The target is a leucine-rich repeat protein of the BspA family from Entamoeba dispar, and the sequence used here may be just one domain of it.

Target sequence: MTSITISSPITEIGQFCFYDCSSLTSINIPTSVSKIGIACFRGCLSLTSINIPPSISKIEGGCFSGCSSLKSINIPSSITKLGNGCFYGCTSLTSINIPSSITSFGKSCFYECGCEEEIKRNERIPIDCFK

Starting binder, a helical minibinder of 94 residues: MEAARRAYRELFEMYESGRFAKYDREVEREIYRLARELSRALRRRDPEIERDPDYQELLDTLVEAMPGHKSAEERRRLMRRYLELGRRLIERLQ

The predicted pose of the binder on its target:
Amino acid sequence: MTSITISSPITEIGQFCFYDCSSLTSINIPTSVSKIGIACFRGCLSLTSINIPPSISKIEGGCFSGCSSLKSINIPSSITKLGNGCFYGCTSLTSINIPSSITSFGKSCFYECGCEEEIKRNERIPIDCFK
Amino acid sequence: MEAARRAYRELFEMYESGRFAKYDREVEREIYRLARELSRALRRRDPEIERDPDYQELLDTLVEAMPGHKSAEERRRLMRRYLELGRRLIERLQ
């Protein structure tokens, strides 16, 4: 079980930074962070929740791909874009609030999400999100 | 730039040997390790590369190629494009 707190006022968490950190259960991301890189948490199999800083405008491609223990995530209204596969395989995600601010949805971004059927009932969500 | 060429060469060798055809976690981990090395070297050479459309497509293509539901054909096509973009970026920055 691993919990990480980033205490310095960094502005960016790099691409692949926590890739395959399968023991990471939680992380506290400082509000100073304005970018989280591509596939940053891909393969964080034990991550159950995460805060998305309010300064981020896009969830990059693959960012939470394979986070199969992620139960909830709050997407702030600052987000306008969801990258390709960003919630791919989040099988434990039972619900997700999709703000109206999001105007761009990446291919496969909800493929095999736990709440996939609920998301499909929202006609605003392109079918490519699920394939 | 020597590091970028080395990472590119190893990725190209993986492509030629057909290792991209079978999806497994070990192949994915190696691909991401090499892709990280390539990206790091490119960013060191050009700190503004995040604004380059070819670099953005390079990253998007990598992410699109790796989900397990992609066919071997589709994965091969995407990784070929990834390598084409990588070569172009390396040549541009020499």

The site is spread over the target's loops. One side holds Glu12, Gln15, Phe16, Tyr19 and Asp20, with Lys35, Ile38 and Arg42 in the next repeat, and the other holds Asn84, Tyr88, Lys107, Ser108, Tyr111 and Lys131. The binder meets it with its second and third helices and their adjoining loops. All structures and binding effects described here are computed, and none has been measured. Each candidate carries substitutions in the binder and is compared with the template, the best design up to that point.

With aspartate in place of Glu28 and glutamate in place of Lys70, the first candidate comes out behind in the prediction. Glu28, on the second helix, hydrogen-bonds to the target's Tyr19 and forms a salt bridge with its Arg42. Aspartate keeps the charge but is one carbon shorter, and only grazes both partners. Loop position 70 has no lasting target contact with either residue, so lost reach at 28 is the likelier cause, though the two are not separated.

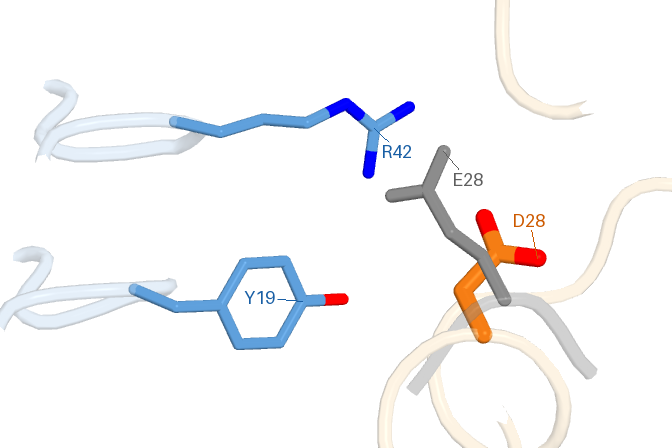
Aspartate in place of Glu28 near the target's Tyr19 and Arg42, with the old side chain gray, the new one orange and target residues blue. These views use one predicted model apiece and draw its polar contacts as dashes; some don't hold up in repeat predictions, and the text doesn't count them.

Glutamine in place of Glu28 gives a poorer predicted binder. It has glutamate's length without the charge, and makes neither the hydrogen bond to the target's Tyr19 nor the salt bridge to Arg42. The binder's Arg29 also stops resting against Tyr19, and a new salt bridge from its Arg43 to the target's Glu12 does not make up the difference. Position 28 appears to need both length and negative charge.

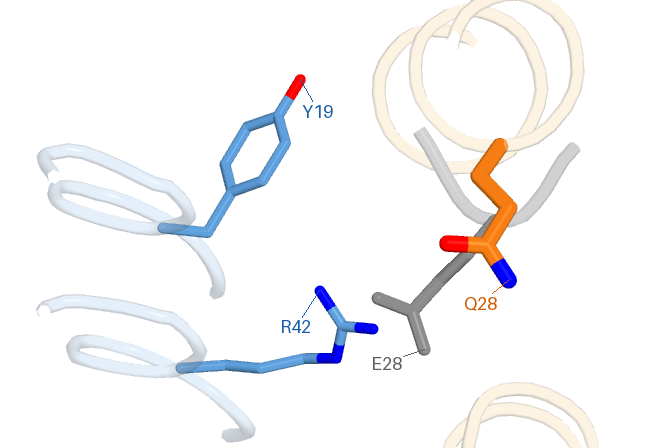
Glutamine in place of Glu28, with the target's Tyr19 and Arg42.

Aspartate in place of Glu50 leaves the prediction about level. This residue lies in the loop between the second and third helices, and either acid pairs with the target's Lys35, perhaps because a loop and a flexible lysine can absorb the change in length. The binder's Arg43 again reaches the target's Glu12. The template stays as it is.

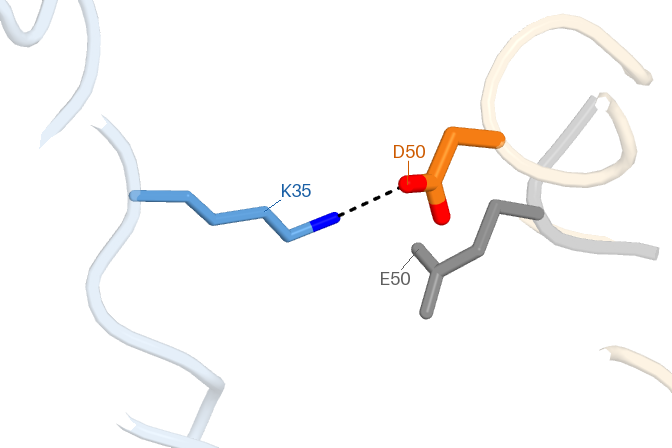
Aspartate in place of Glu50, with the target's Lys35.

The next candidate has lysine in place of Glu28, histidine in place of Arg36 and aspartate in place of Glu64, and the modelled interface deteriorates sharply. No reliable binding arrangement emerges, so only the old contacts can be read. Lysine would put a positive charge by the target's Arg42, histidine replaces a side chain lying against its Phe16, and aspartate shortens the third-helix acid that pairs with its Lys107. The charge reversal is a plausible culprit, but the blame cannot be divided.

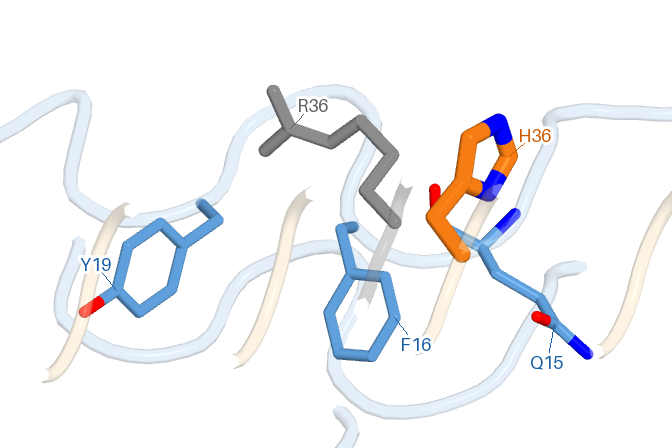
Histidine in place of Arg36, with the target's Gln15, Phe16 and Tyr19.

Glutamine in place of Pro67 comes out ahead in the prediction. In the loop after the third helix, proline sits against the target's Tyr88. Glutamine keeps that contact and adds a hydrogen bond to the target's Ser108, which proline's side chain cannot make and which probably explains the gain. This candidate becomes the template.

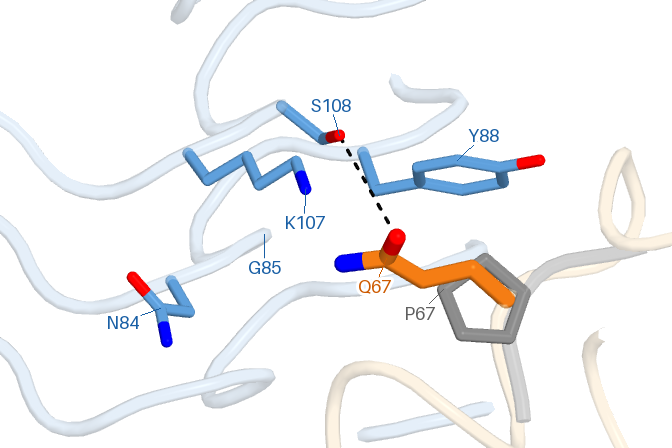
Glutamine in place of Pro67, among the target's Asn84, Tyr88, Lys107 and Ser108.

Predicted binding is essentially unchanged with lysine in place of Arg36. Both long, positively charged side chains lean from the second helix onto the target's Phe16, so arginine's particular head group seems unnecessary. The template keeps arginine.

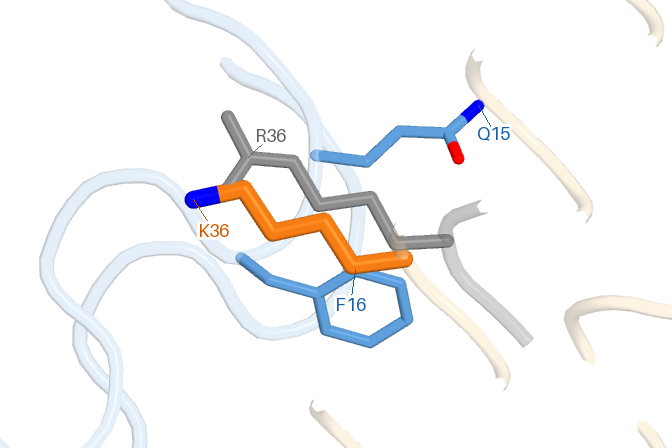
Lysine in place of Arg36, with the target's Gln15 and Phe16.

Serine in place of Asp60, together with alanine in place of Gln67, makes a much poorer predicted binder. The candidate cannot be placed on the target with confidence. Asp60, on the third helix, only brushes the target's Asn84, whereas Gln67 engages its Tyr88 and Ser108. Alanine offers little surface and no side-chain hydrogen bond, which may be costly, although a role for Asp60 cannot be excluded.

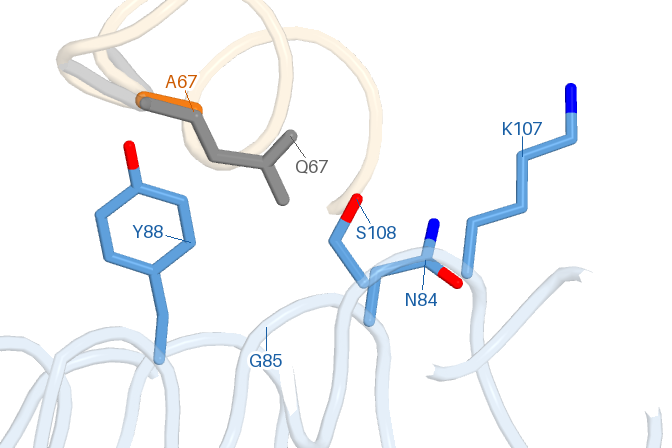
Alanine in place of Gln67, near the target's Asn84, Tyr88 and Ser108.

A candidate with leucine in place of Tyr55, glutamine in place of Leu59 and asparagine in place of Asp60 falls far behind in the prediction. Its position on the target is uncertain. These third-helix substitutions remove the hydroxyl that bonds to the target's Gln15, put a polar group where leucine met its hydrophobic Ile38, and neutralize the acid near its Asn84. Any or all could contribute.

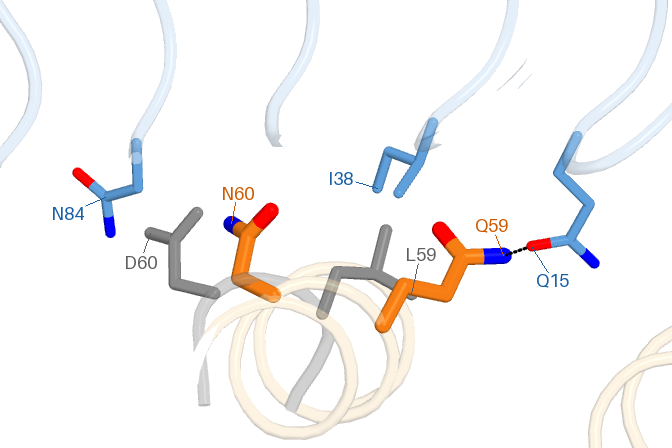
Glutamine in place of Leu59 and asparagine in place of Asp60, with the target's Gln15, Ile38 and Asn84.

With glutamate in place of Tyr55 and arginine in place of Gln67, the modelled interface deteriorates greatly. Again there is no trustworthy complex to inspect. The tyrosine that bonded to the target's Gln15 is gone, and arginine would bring positive charge near the target's Lys107 and Lys131. Both candidates lacking Tyr55 fare badly, but neither tests it alone.

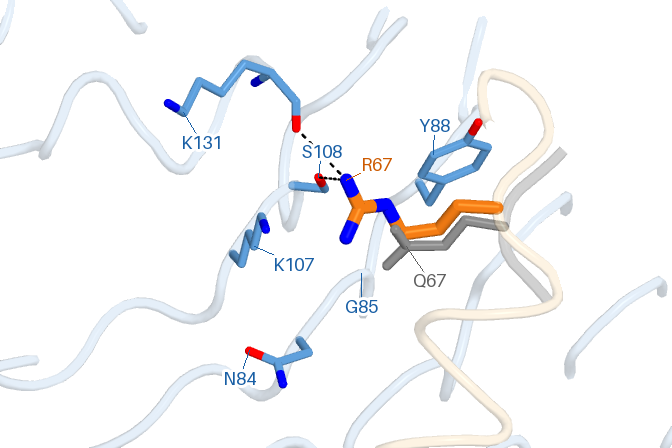
Arginine in place of Gln67, near the target's Tyr88, Lys107, Ser108 and Lys131.

Glycine in place of Arg36 makes no appreciable difference to the prediction. With the side chain gone, contact with the target's Phe16 all but disappears. That contact therefore seems to contribute little, which also makes histidine at 36 a less likely cause of the earlier sharp decline. The template is retained.

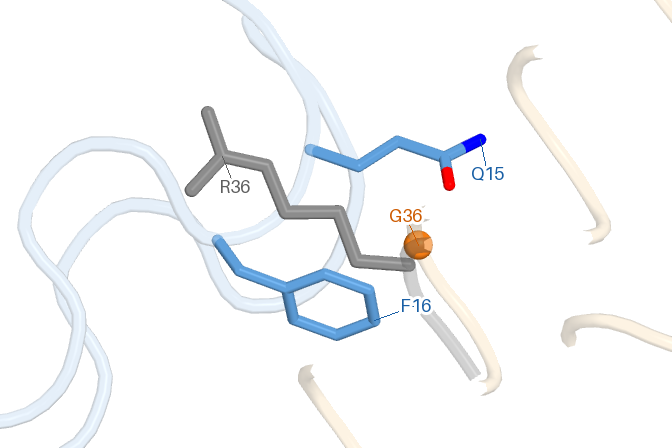
Glycine in place of Arg36, with the target's Gln15 and Phe16.

The modelled interface improves with methionine in place of Tyr32 and tryptophan in place of Gln67. On the second helix, methionine still covers the target's Phe16 and Tyr19 but gives up tyrosine's packing and hydrogen bond with Arg42. Tryptophan loses the hydrogen bond to the target's Ser108, yet spreads across Asn84, Gly85, Tyr88, Lys107 and Ser108. The binder's Leu59 gains contact with Phe16, while its Val63 leaves the target's Gly61. The broader coverage at 67 is a plausible but unisolated source of the gain, and both substitutions enter the template.

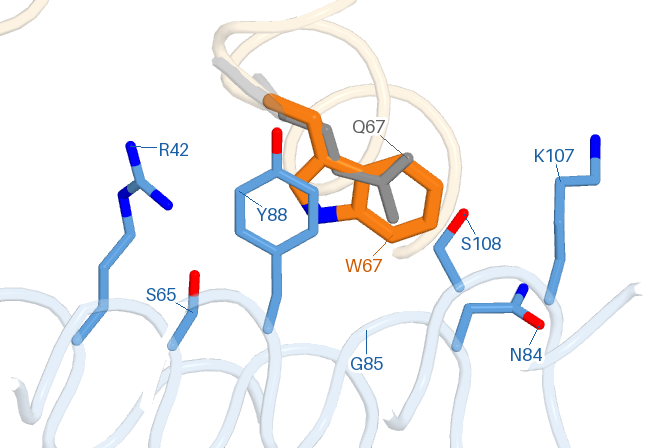
Tryptophan in place of Gln67, with the target's Asn84, Gly85, Tyr88, Lys107 and Ser108.

Glutamate in place of His69 yields a far poorer predicted binder. In the template, this loop histidine hydrogen-bonds to the target's Tyr88 through both backbone and side chain, and nestles against Tyr88, Tyr111 and Lys131. With glutamate, no dependable binding geometry is found. An acid might seem a good match for the lysine, but the result suggests that a ring fitting against the tyrosines matters more.

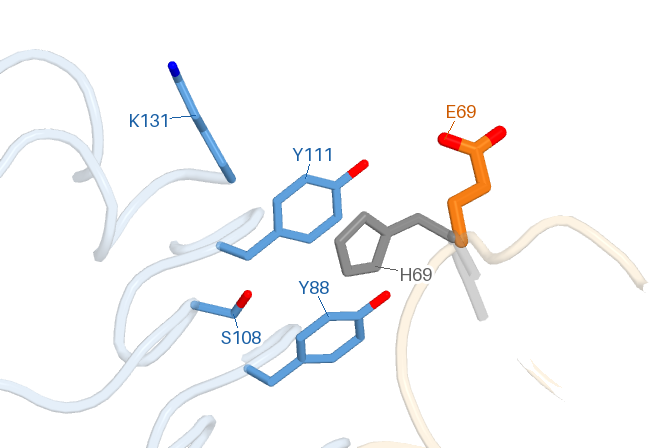
Glutamate in place of His69, laid onto the template's pose, with the target's Tyr88, Ser108, Tyr111 and Lys131.

Glutamine in place of Glu28, now on the current template, comes out behind in the prediction. The bonds to the target's Tyr19 and Arg42 are lost as before, and the binder's Arg25 and Arg29 both lose their salt bridges to the target's Asp20. Glu28 may help hold this whole charged stretch in position.

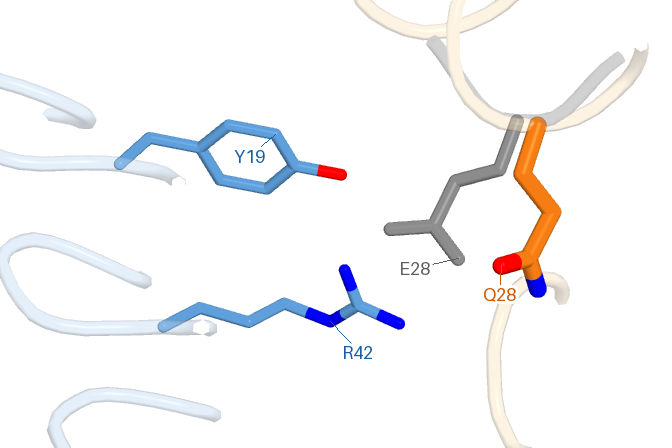
Glutamine in place of Glu28, beside the target's Tyr19 and Arg42.

With glutamate in place of Ala3, the modelled interface holds steady. This first-helix position makes no sustained contact with the target in either form, so the added charge has no partner there. It is not carried forward.

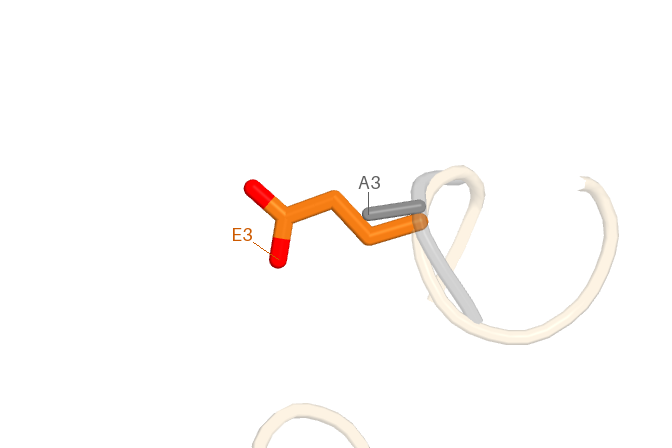
Glutamate in place of Ala3, with no target residue close enough to be drawn.

The candidate with threonine in place of Trp67 is a poorer predicted binder. Of the target residues that tryptophan covered, the small, branched threonine reaches only Tyr88. The binder's Gly68 and His69 also lose their hydrogen bonds to Tyr88, suggesting that residue 67 helps seat the entire loop.

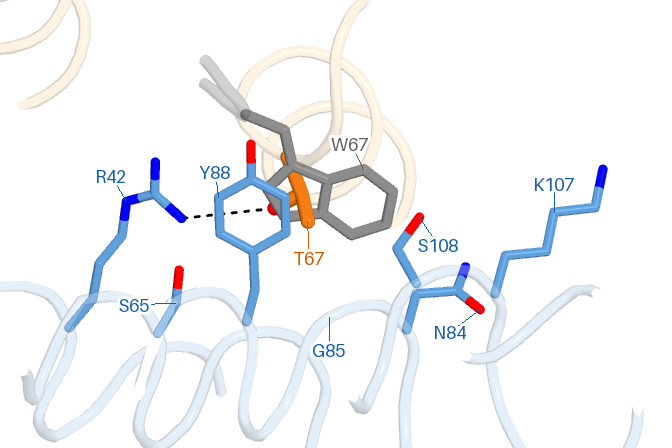
Threonine in place of Trp67, near the target's Asn84, Gly85, Tyr88, Lys107 and Ser108.

Tyrosine in place of Met32, asparagine in place of Ser39 and methionine in place of Trp67 together come out far ahead in the prediction. The restored tyrosine lies against the target's Phe16 and Tyr19, as methionine did. Further along the second helix, the longer asparagine hydrogen-bonds to the target's Gln15, which serine scarcely reaches in the template. Met67 touches the target's Asn84, Tyr88 and Ser108, a smaller patch than tryptophan's, so coverage alone cannot explain the result.

Elsewhere, the binder's Arg29 meets the target's Tyr19, Arg43 pairs with Glu12, and Asp60 gains a backbone hydrogen bond to Asn84. The binder's Leu59 and Leu62 leave the target's Phe16, and its Met66 loses a backbone hydrogen bond to Arg42. The binder seems to settle differently, with added polar contacts, and no single substitution can be credited. All three pass into the template.

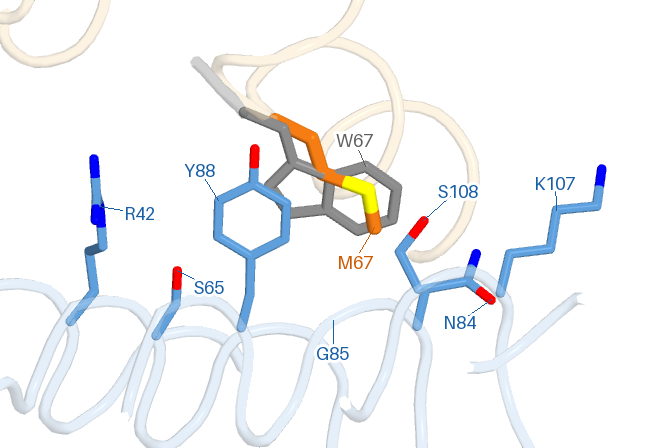
Methionine in place of Trp67, with the target's Asn84, Tyr88 and Ser108.

The modelled interface deteriorates with glutamate in place of Arg25. This second-helix arginine forms a salt bridge with the target's Asp20 and lies against its Arg42 despite their like charges. Glutamate might be expected to pair with Arg42, but makes no stable target contact. The binder's Tyr32 gains packing with Arg42, while its Glu28 loses packing with Tyr19. The bridge to Asp20 apparently outweighs any repulsion between the arginines.

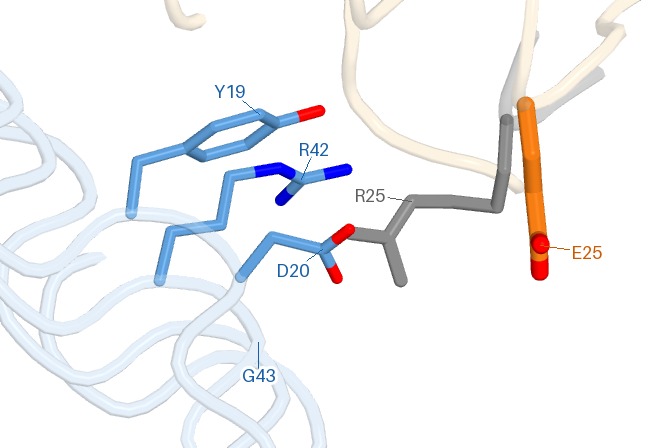
Glutamate in place of Arg25, with the target's Tyr19, Asp20 and Arg42.

The best design overall is the candidate that brought in Tyr32, Asn39 and Met67. Since Tyr32 is the original residue, it differs from the start only by asparagine in place of Ser39 and methionine in place of Pro67. It is a far better predicted binder than the start, and its interface is modelled with confidence.

Final sequence: MEAARRAYRELFEMYESGRFAKYDREVEREIYRLARELNRALRRRDPEIERDPDYQELLDTLVEAMMGHKSAEERRRLMRRYLELGRRLIERLQ

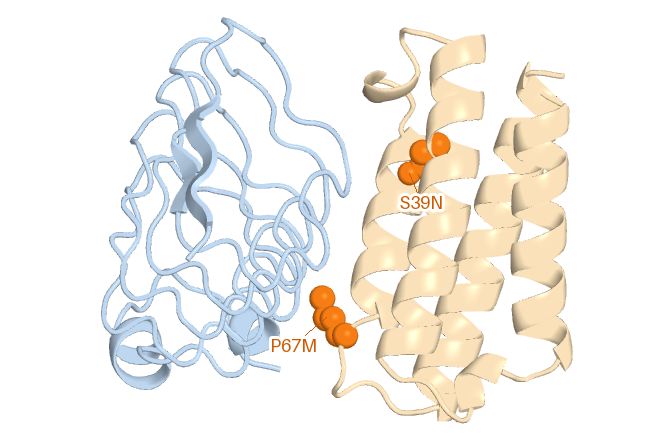
The final complex, with the target pale blue, the binder pale orange and the side chains that differ from the start as orange spheres.

For this target, the predictions favor a binder that holds both sides of the site. On one side, they favor a full-length acid at binder position 28 for the target's Tyr19 and Arg42, and arginine at 25 for its Asp20. On the other, they favor histidine at 69 against the target's Tyr88 and Tyr111, and a sizeable uncharged side chain at 67 that reaches past Tyr88 to Ser108. Glutamine, tryptophan and methionine all do this, with methionine in the best combination.

The best model also uses the binder's Tyr32 over the target's Phe16 and Tyr19, Asn39 and Tyr55 for Gln15, Leu59 against Ile38, and Val63 against Gly61 and Asn84. Its Arg29, Arg43 and Glu64 pair with the target's Asp20, Glu12 and Lys107. These contacts are less certain guides, since none of these residues is changed alone. Binder position 36 tolerates lysine or glycine, 50 takes either acid, and 3 accepts glutamate. The predictions argue against shortening, neutralizing or reversing the acid at 28, placing glutamate at 25 or 69, and shrinking residue 67, and more tentatively against arginine at 67 or disturbing Tyr55 and Leu59.